An asparagine on a loop of the target, a thioesterase domain-containing protein from a marine sediment metagenome, lay where CDR1 and CDR2 of the starting nanobody met its surface. All structures here were computer models, and the binding outcomes were predicted from them rather than measured.

Target sequence: MEIEDYTEVHVRAEDVDFMSIVHFNEYLNYFDFGFVSITSKLNFNVFESVKNGIVFPVKKVEIEYANSAIFGDIIKVHSRLLKIGNTSMTFAHECYRKSDNVLLTKGVMVRLIMDMNTNKLIKITEFFKHLI

Starting nanobody (VHH): QVQLQESGGGLVQAGGSLRLSCAASGSVSSLFLTGWYRQAPGKQRELLASITSGGGTKYADSVKDRFTISRDNAKNTVYLQINSLKPEDTAVYYCNSFVDTGGDDLDDYWGQGTQVTVSS

Here is the predicted structure of the unmutated complex.
């Protein structure tokens, strides 16, 4: 089973630094948009989960920066589910500039599932038991 | 290999107190989420209290005014202070922890348990 999705993000003026390029940390926000996008393919909604006290903390990020983006660029975020562990799930995210398909950043995010109402970690397979 | 060891149980008179310890050994970076449970004979195991690595705590309503969970990250140890003990608190007390061993995933572990016996 391969799960992936694509979404687009518009670089805003607030995303760039004084050198007019996207500040390095803003790519983490773009990865978050990719995460929100791919959850529709996993049959859940992040917004509804959060309303019910279910959150997805990031445990680990690895990120590589290849090229810069500027204000007004449209970024294609490609997201894939790489791995399901006992208590973690790992997503790959790649950001491309839409105009020329140049790779801007790529990374890996490891996320947990936590019920804030009970302070419990939810095992990944129990959360996604409809996935094999 | 990670192991959890409970200690601090024993026989105590009603109204007394005990401090239970759950110490992790092995390749441990942190105890991400640790819970204290108990199980009396013929009953289901029940969650009493939990603590996250960031210090967030939760308590079962049945014990919230008498029990306090705490941790010492330097010792990879989680404590349960159990006060104003009653005969109905008699049970085997277990810890369960999702232990961060430095990898991407968290594994959960159970200790063998420590007996608490409260005499009237």
């Amino acid at each position: 089973m391969e799960i992936e999705d694509y979404t687009e993000v518009h670089v805003r003026a607030e995303d760039v630094d004084f050198m007019s390029i996207v500040h390095f940390n803003e790519y983490l926000n773009y990865f978050d948009f990719g995460f929100v996008s791919i959850t529709s393919k996993l049959n859940f909604n992040v917004f509804e989960s959060v309303k019910n006290g279910i959150v997805f903390p990031v445990k680990k990020v690895e990120i590589e920066y290849a090229n810069s983006a500027i204000f007004g660029d449209i970024i294609k975020v490609h997201s894939r589910l790489l791995k399901i562990g006992n208590t973690s799930m790992t997503f790959a995210h790649e950001c491309y500039r839409k105009s020329d398909n140049v790779l801007l950043t790529k990374g890996v995010m490891v996320r947990l599932i936590m019920d804030m109402n009970t302070n419990k970690l939810i095992k990944i397979t129990e959360f996604f038991k409809h996935l094999i | 290999q990670v192991q959890l060891q409970e200690s601090g149980g024993g026989l105590v008179q009603a109204g007394g107190s005990l401090r239970l310890s759950c110490a992790a050994s092995g390749s441990v970076s942190s105890l991400f989420l640790t819970g204290w449970y108990r199980q009396a004979p013929g009953k289901q195991r029940e969650l009493l209290a939990s603590i996250t690595s960031g210090g967030g705590t939760k308590y079962a309503d049945s014990v919230k005014d008498r029990f306090t969970i705490s941790r010492d990250n330097a010792k990879n140890t989680v404590y349960l202070q159990i006060n104003s003990l009653k005969p109905e608190d008699t049970a085997v007390y277990y810890c369960n922890s999702f232990v961060d061993t430095g990898g991407d995933d968290l594994d959960d572990y159970w200790g063998q348990g420590t007996q608490v016996t409260v005499s009237s």

Numbering ran sequentially along each chain, not by an antibody scheme. The asparagine was target Asn119. Elsewhere, the binder's acidic CDR3 reached the target's Gly85–Ser88 loop and the strand residues Lys59 and Lys60.

## Trial 1: D100G and D105F

Both mutations fell in CDR3. Binder Asp100 had formed a salt bridge with target Lys59, while Asp105 had hydrogen-bonded to the target's Asn86–Ser88 backbone and Thr87 and Ser88 side chains. The pair was likely a large setback, and the starting design remained the current lead. No reliable pose emerged, plausibly because neither glycine nor phenylalanine could replace a carboxylate's polar bonds.

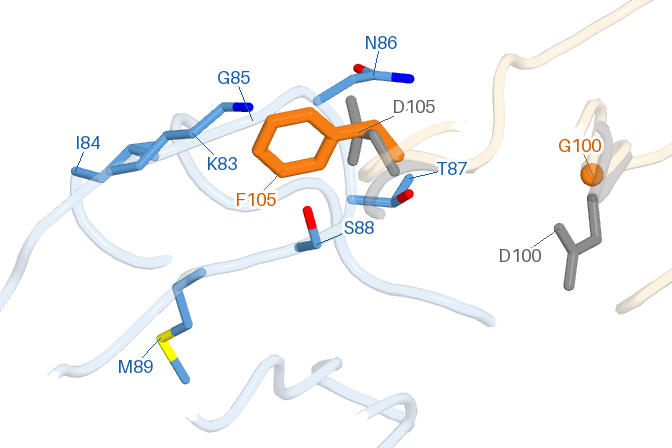
D105F and D100G overlaid on the earlier pose near target Lys83–Met89, with old side chains gray, new ones orange and target residues blue. These views use one predicted model apiece and draw its polar contacts as dashes; the text follows the consensus of the predictions, so the two can differ.

## Trial 2: D105S

D105S alone shortened the binder aspartate that had nestled against the target's Gly85–Ser88 loop. Against the current lead, it likely lost heavily on binding and was dropped. The nanobody could not be placed with confidence. A loop offering backbone amides and hydroxyls suits a carboxylate, and serine probably lacked the necessary reach and charge.

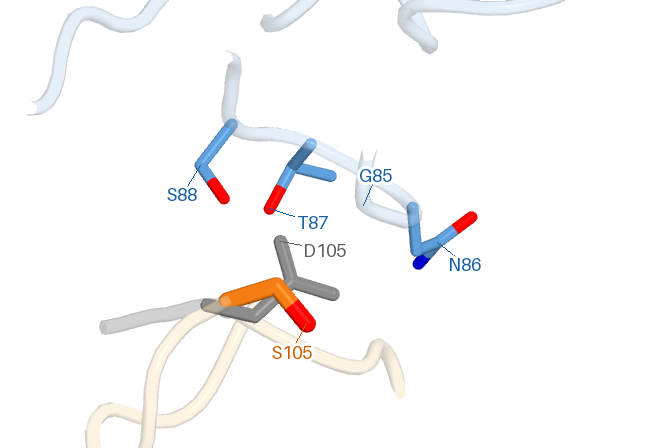
D105S overlaid on the earlier pose beside target Gly85–Ser88.

## Trial 3: K58N and D105L

Binder Lys58 in CDR2 had rested against target Asn119, and Asp105 against the target's Gly85–Ser88 loop. The predicted consequence of K58N with D105L was greatly weakened binding, so neither was kept. No dependable complex resulted. Leucine resembles aspartate in shape, but its side chain cannot hydrogen-bond, which may have sufficed to explain the loss; K58N's share was unknown.

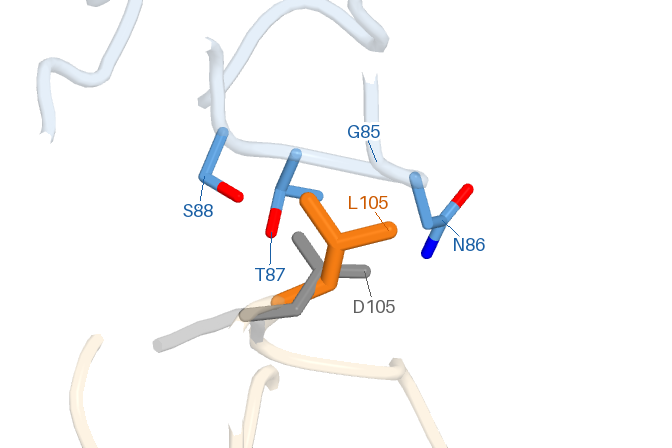
D105L overlaid on the earlier pose beside target Gly85–Ser88.

## Trial 4: G54N and G56V

These mutations gave side chains to CDR2 glycines. Binder Gly54 had no lasting target contact, while the Gly56 backbone had hydrogen-bonded to target Asn119. For this pair, predicted binding was higher, and the variant became the current lead.

Val56 kept the backbone bond and Asn54 made no steady contact. In CDR3, Asp104 gained a salt bridge with target Lys83. Replacing glycines may have stiffened CDR2, but the local contacts did not explain the gain.

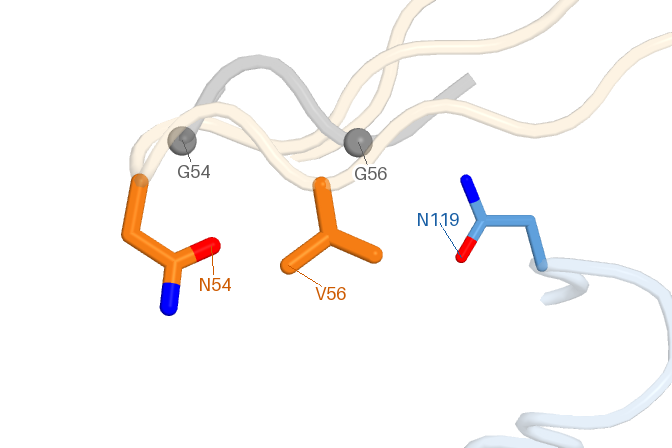
G56V and G54N with target Asn119.

## Trial 5: L31M

L31M replaced a CDR1 leucine that had no persistent contact with the target. It was likely a wash, and the current lead stood. Methionine found no partner either, consistent with a mild exchange outside the interface.

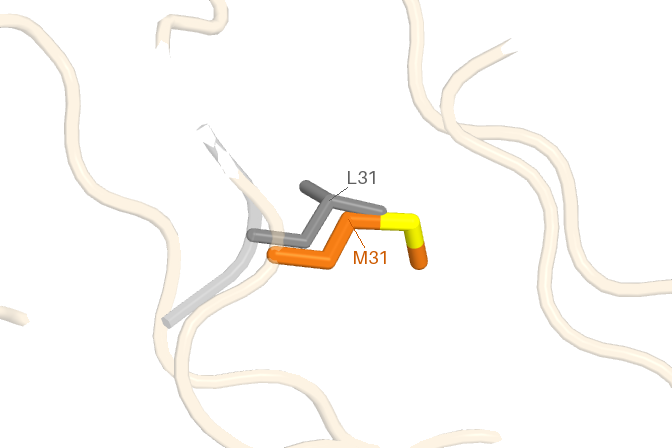
L31M, with no target residue near enough to draw.

## Trial 6: L31M and V56N

The same mutation of noncontacting Leu31 was paired with one at binder Val56, whose backbone had bonded to target Asn119. Against the current lead, the pair likely won on binding, and both were carried forward.

Asn56 retained that bond and Met31 stayed uninvolved. Binder Phe32 lost contact with target Leu121, and binder Leu106 and Asp107 lost hydrogen bonds to target Asn86. The earlier tie for L31M pointed toward V56N or the combination, though the contacts offered no explanation.

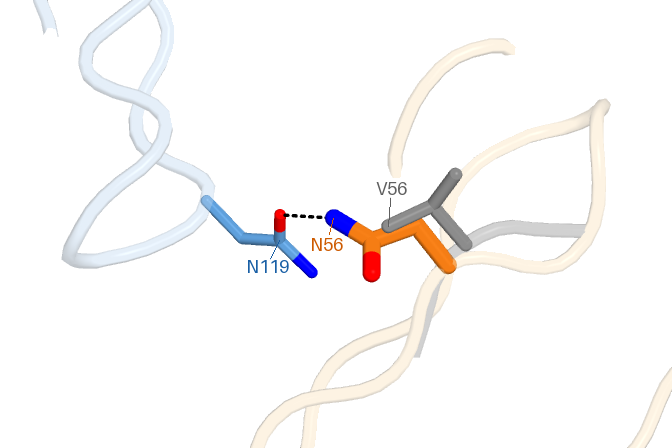
V56N beside target Asn119.

## Trial 7: F32I and G103K

Binder Phe32 in CDR1 had lain against target Leu112 and Met114, and the backbone of Gly103 in CDR3 had bonded to target Lys59. The computed consequence was sharply weakened binding, and the pair was discarded.

No credible pose was found. Isoleucine may have covered the hydrophobic patch poorly, or the new lysine may have strained CDR3 and repelled Lys59.

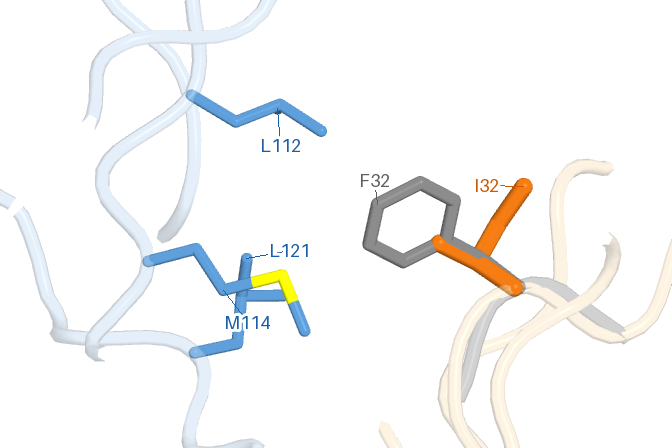
F32I overlaid on the earlier pose near target Leu112, Met114 and Leu121.

## Trial 8: L33T and S50D

Binder Leu33 in CDR1 had lain along target Asn119, Lys120 and Leu121, and Ser50 in CDR2 had hydrogen-bonded to Asn119. For this pair, predicted binding was much lower, leaving the current lead unchanged.

Thr33 bonded to the Asn119 backbone but left Leu121, while Asp50 only grazed target Thr118 and Lys120. Among other shifts, binder Tyr37 gained a bond to Lys120 and Asn56 lost its backbone bond to Asn119. Disturbed hydrogen bonding around Asn119 was a plausible cause.

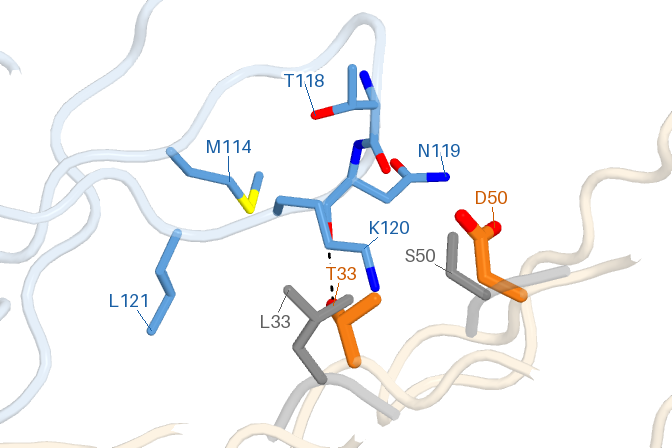
L33T and S50D near target Met114 and Thr118–Leu121.

## Trial 9: D108E

D108E lengthened a CDR3 aspartate that had paired with target Lys123 at the start but had no steady contact in the current lead. It was likely an improvement and was adopted. Glu108 only brushed Lys123. The longer side chain may have brought opposite charges closer, although such faint contact was thin evidence.

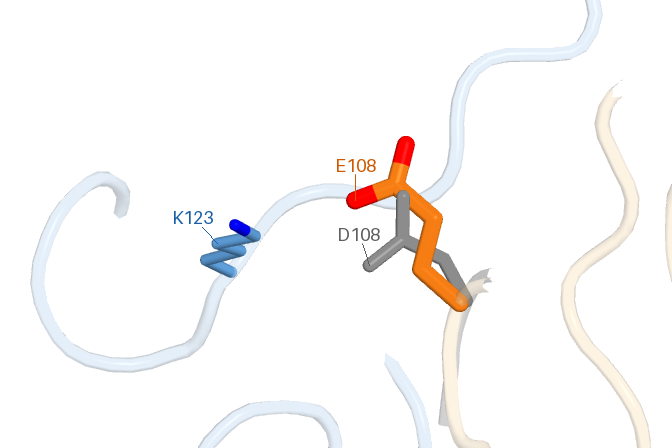
D108E near target Lys123.

## Trial 10: D100Q

D100Q neutralized the binder aspartate that had leaned on target Lys59 and formed a salt bridge with it. Against the current lead, it likely lost on binding and was not kept.

Gln100 made a hydrogen bond to Lys59 instead. Other contacts shifted, with binder Leu33 and Asn56 losing links to target Asn119. A neutral amide was probably a poorer partner for lysine than a carboxylate.

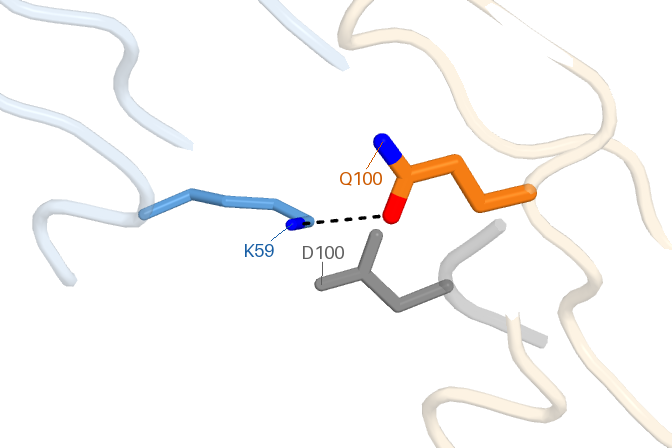
D100Q beside target Lys59.

## Trial 11: I51V and F98W

Binder Ile51 in CDR2 had only skimmed target Asn119, whereas Phe98 in CDR3 had pressed against target Thr87 and Leu121. The predicted consequence was strengthened binding, and both mutations entered the current lead.

Val51 remained marginal, while Trp98 kept the old contacts and also reached target Lys123. The broader ring plausibly covered more surface, although it was not tested alone.

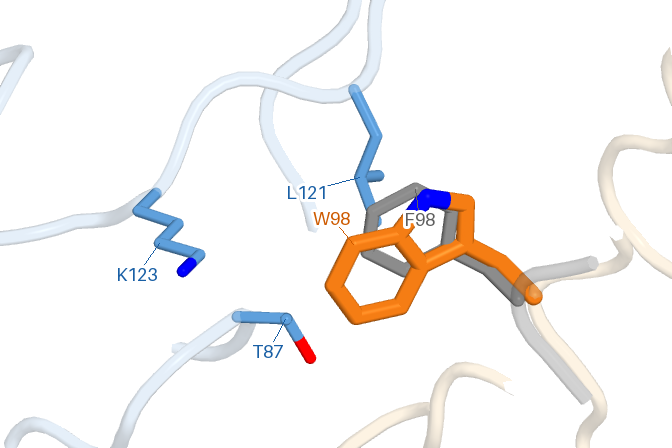
F98W with target Thr87, Leu121 and Lys123.

## Trial 12: L33Y and S50A

Binder Leu33 had by now settled against target Met114, Asn119 and Lys120, with Ser50 still bonded to Asn119. For L33Y with S50A, modelled binding was far lower, and the pair was rejected.

Tyr33 lost Lys120, Ala50 made no steady contact, and Asn56 lost its backbone bond to Asn119. Binder Trp98 also left target Thr87 and Lys123. Despite new contacts elsewhere, the added bulk, the missing serine hydroxyl or both may have unseated the binder.

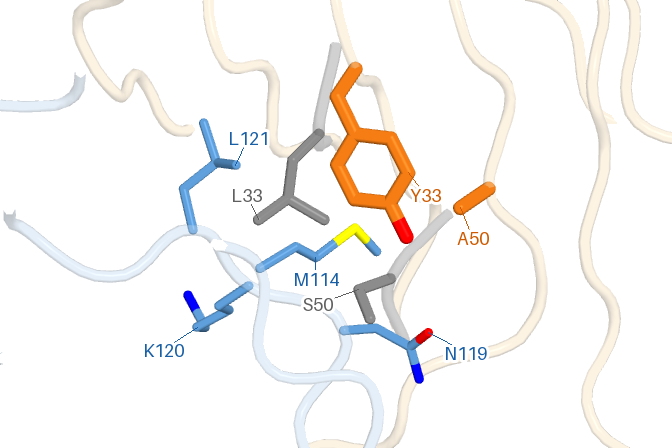
L33Y and S50A near target Met114 and Asn119–Leu121.

## Trial 13: D104G and D105Y

Binder Asp104 had formed salt bridges with target Lys60 and Lys83 and contacted Ser88 and Val110, while Asp105 had engaged the target's Gly85–Ser88 loop. Replacing them was likely a major setback, and the current lead stayed. The variant had no trustworthy pose, probably because it removed both the charge pairing and the carboxylate fitted to that loop.

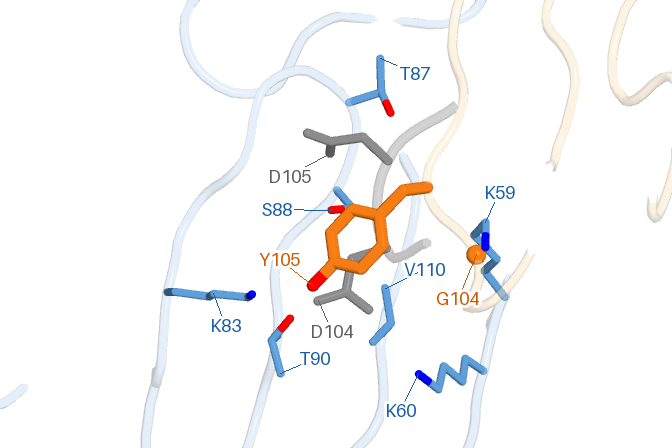
D105Y and D104G overlaid on the earlier pose near target Lys59, Lys60, Lys83, Thr87 and Ser88.

## Trial 14: V51I and N56V

These mutations restored earlier CDR2 residues. Binder Val51 had grazed target Asn119, while Asn56 had touched target Met116 and bonded to Asn119 through backbone and side chain. Against the current lead, the pair likely tied on binding and was not adopted.

Ile51 stayed peripheral and Val56 kept only the backbone bond. This suggested that the asparagine side chain was dispensable here, and that F98W had mattered more than I51V in trial 11.

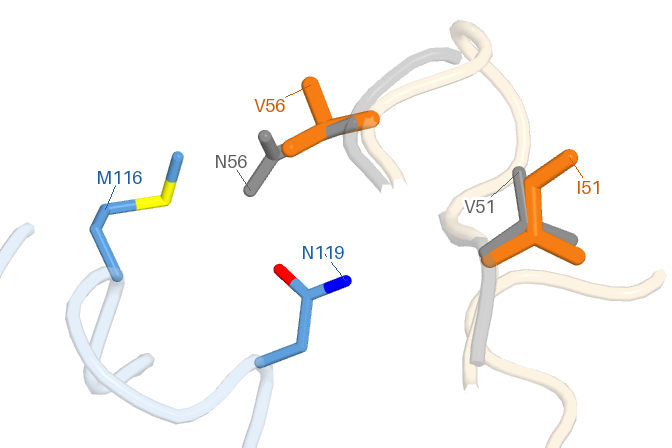
N56V and V51I near target Met116 and Asn119.

## Trial 15: L33F and V51P

Binder Leu33 had fitted against target Met114, Asn119 and Lys120, with Val51 at the fringe of Asn119. The expected consequence of L33F with V51P was much weaker binding, so neither advanced.

Phe33 contacted Met114 and Leu121 instead, and Pro51 stayed marginal. Binder Phe32 lost target Leu112, and both Asn56 and Lys58 lost contacts with Asn119. The ring may have been too bulky, or proline may have distorted the base of CDR2.

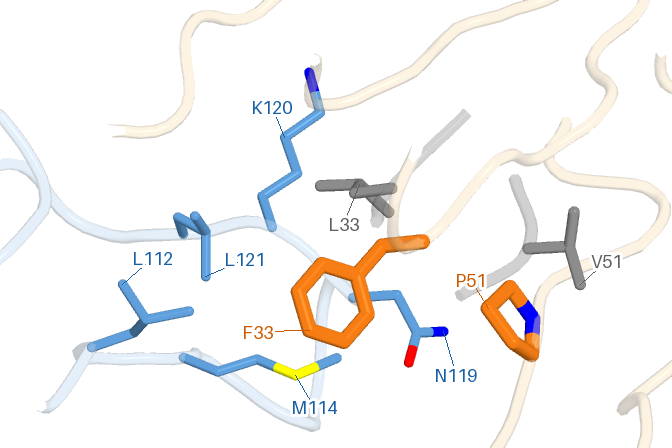
L33F and V51P near target Leu112, Met114 and Asn119–Leu121.

## Trial 16: S50L and K58L

Binder Ser50 had hydrogen-bonded to target Asn119, and Lys58 had lain against target Asn117 and Asn119. For the double leucine mutation, predicted binding was far lower, and the current lead was retained. No convincing pose remained. Branched hydrocarbons probably suited this polar loop poorly, though the two effects could not be separated.

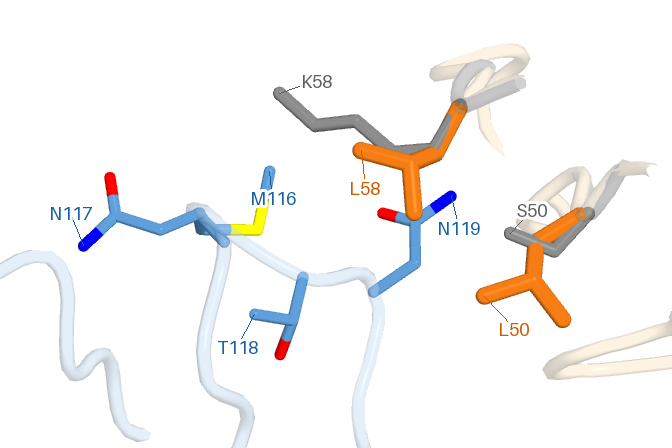
K58L and S50L overlaid on the earlier pose beside target Met116–Asn119.

## Trial 17: L33T and K58R

Binder Leu33 had contacted target Met114, Asn119 and Lys120, and Lys58 had met target Asn117 and Asn119. L33T with K58R was likely a wash and was not carried forward.

Thr33 hydrogen-bonded to the Asn119 backbone, while Arg58 bonded to the target's Met116 backbone and touched Asn117 and Thr118. Binder Ser50 gained a bond to the Thr118 backbone. New polar contacts may have offset lost packing. Tolerance of L33T here made S50D the stronger suspect in trial 8, although the backgrounds differed.

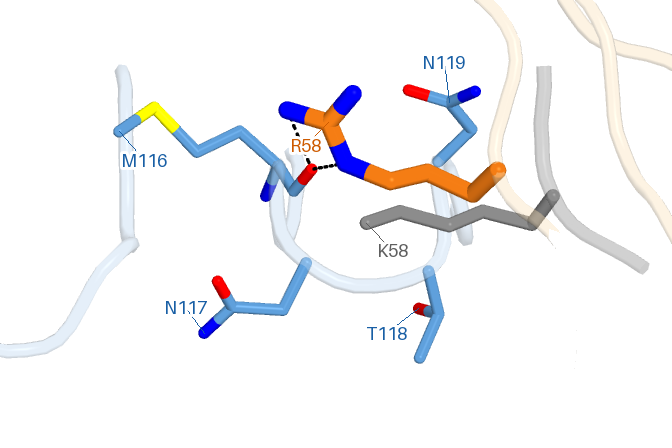
K58R beside target Met116–Asn119.

## The resulting design

The best design came from trial 11 and carried L31M, I51V, G54N, G56N, F98W and D108E relative to the start. It was predicted to bind far better than the starting nanobody, with a confidently modelled interface.

Final sequence: QVQLQESGGGLVQAGGSLRLSCAASGSVSSMFLTGWYRQAPGKQRELLASVTSNGNTKYADSVKDRFTISRDNAKNTVYLQINSLKPEDTAVYYCNSWVDTGGDDLDEYWGQGTQVTVSS

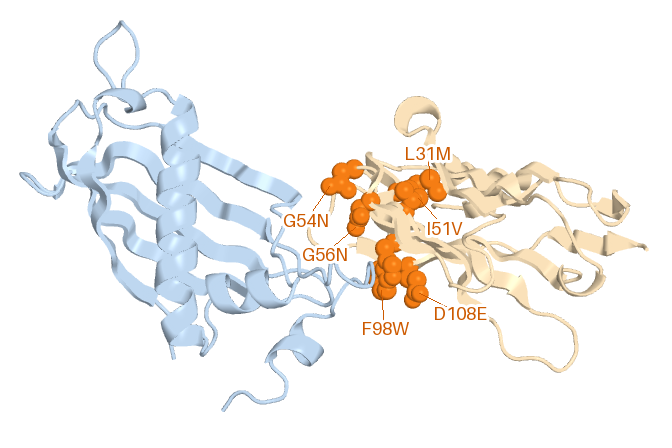
The whole final complex, with the target pale blue, the binder pale orange and side chains differing from the start as orange spheres.

## What the predictions favored

The predictions favored an acidic CDR3: Asp105 bonded into the target's Gly85–Ser88 loop, Asp100 paired with target Lys59, and Asp104 with target Lys60 and Lys83. Single mutations supported Asp105 and Asp100, as well as glutamate at binder position 108. Hydrophobic contact came from binder Phe32 on target Leu112 and Met114, and from a broad aromatic at binder position 98 across target Thr87, Leu121 and Lys123.

Around target Asn119, the favored binder had a small, neutral hydrogen-bonding serine at 50, a backbone bond from 56, a modest side chain at 33 and a long basic one at 58. The clearest things to avoid were replacing Asp105 and neutralizing Asp100. On evidence from paired mutations only, the predictions also disfavored aromatics at 33, proline at 51, and the loss of Phe32, Ser50, Gly103 or Asp104.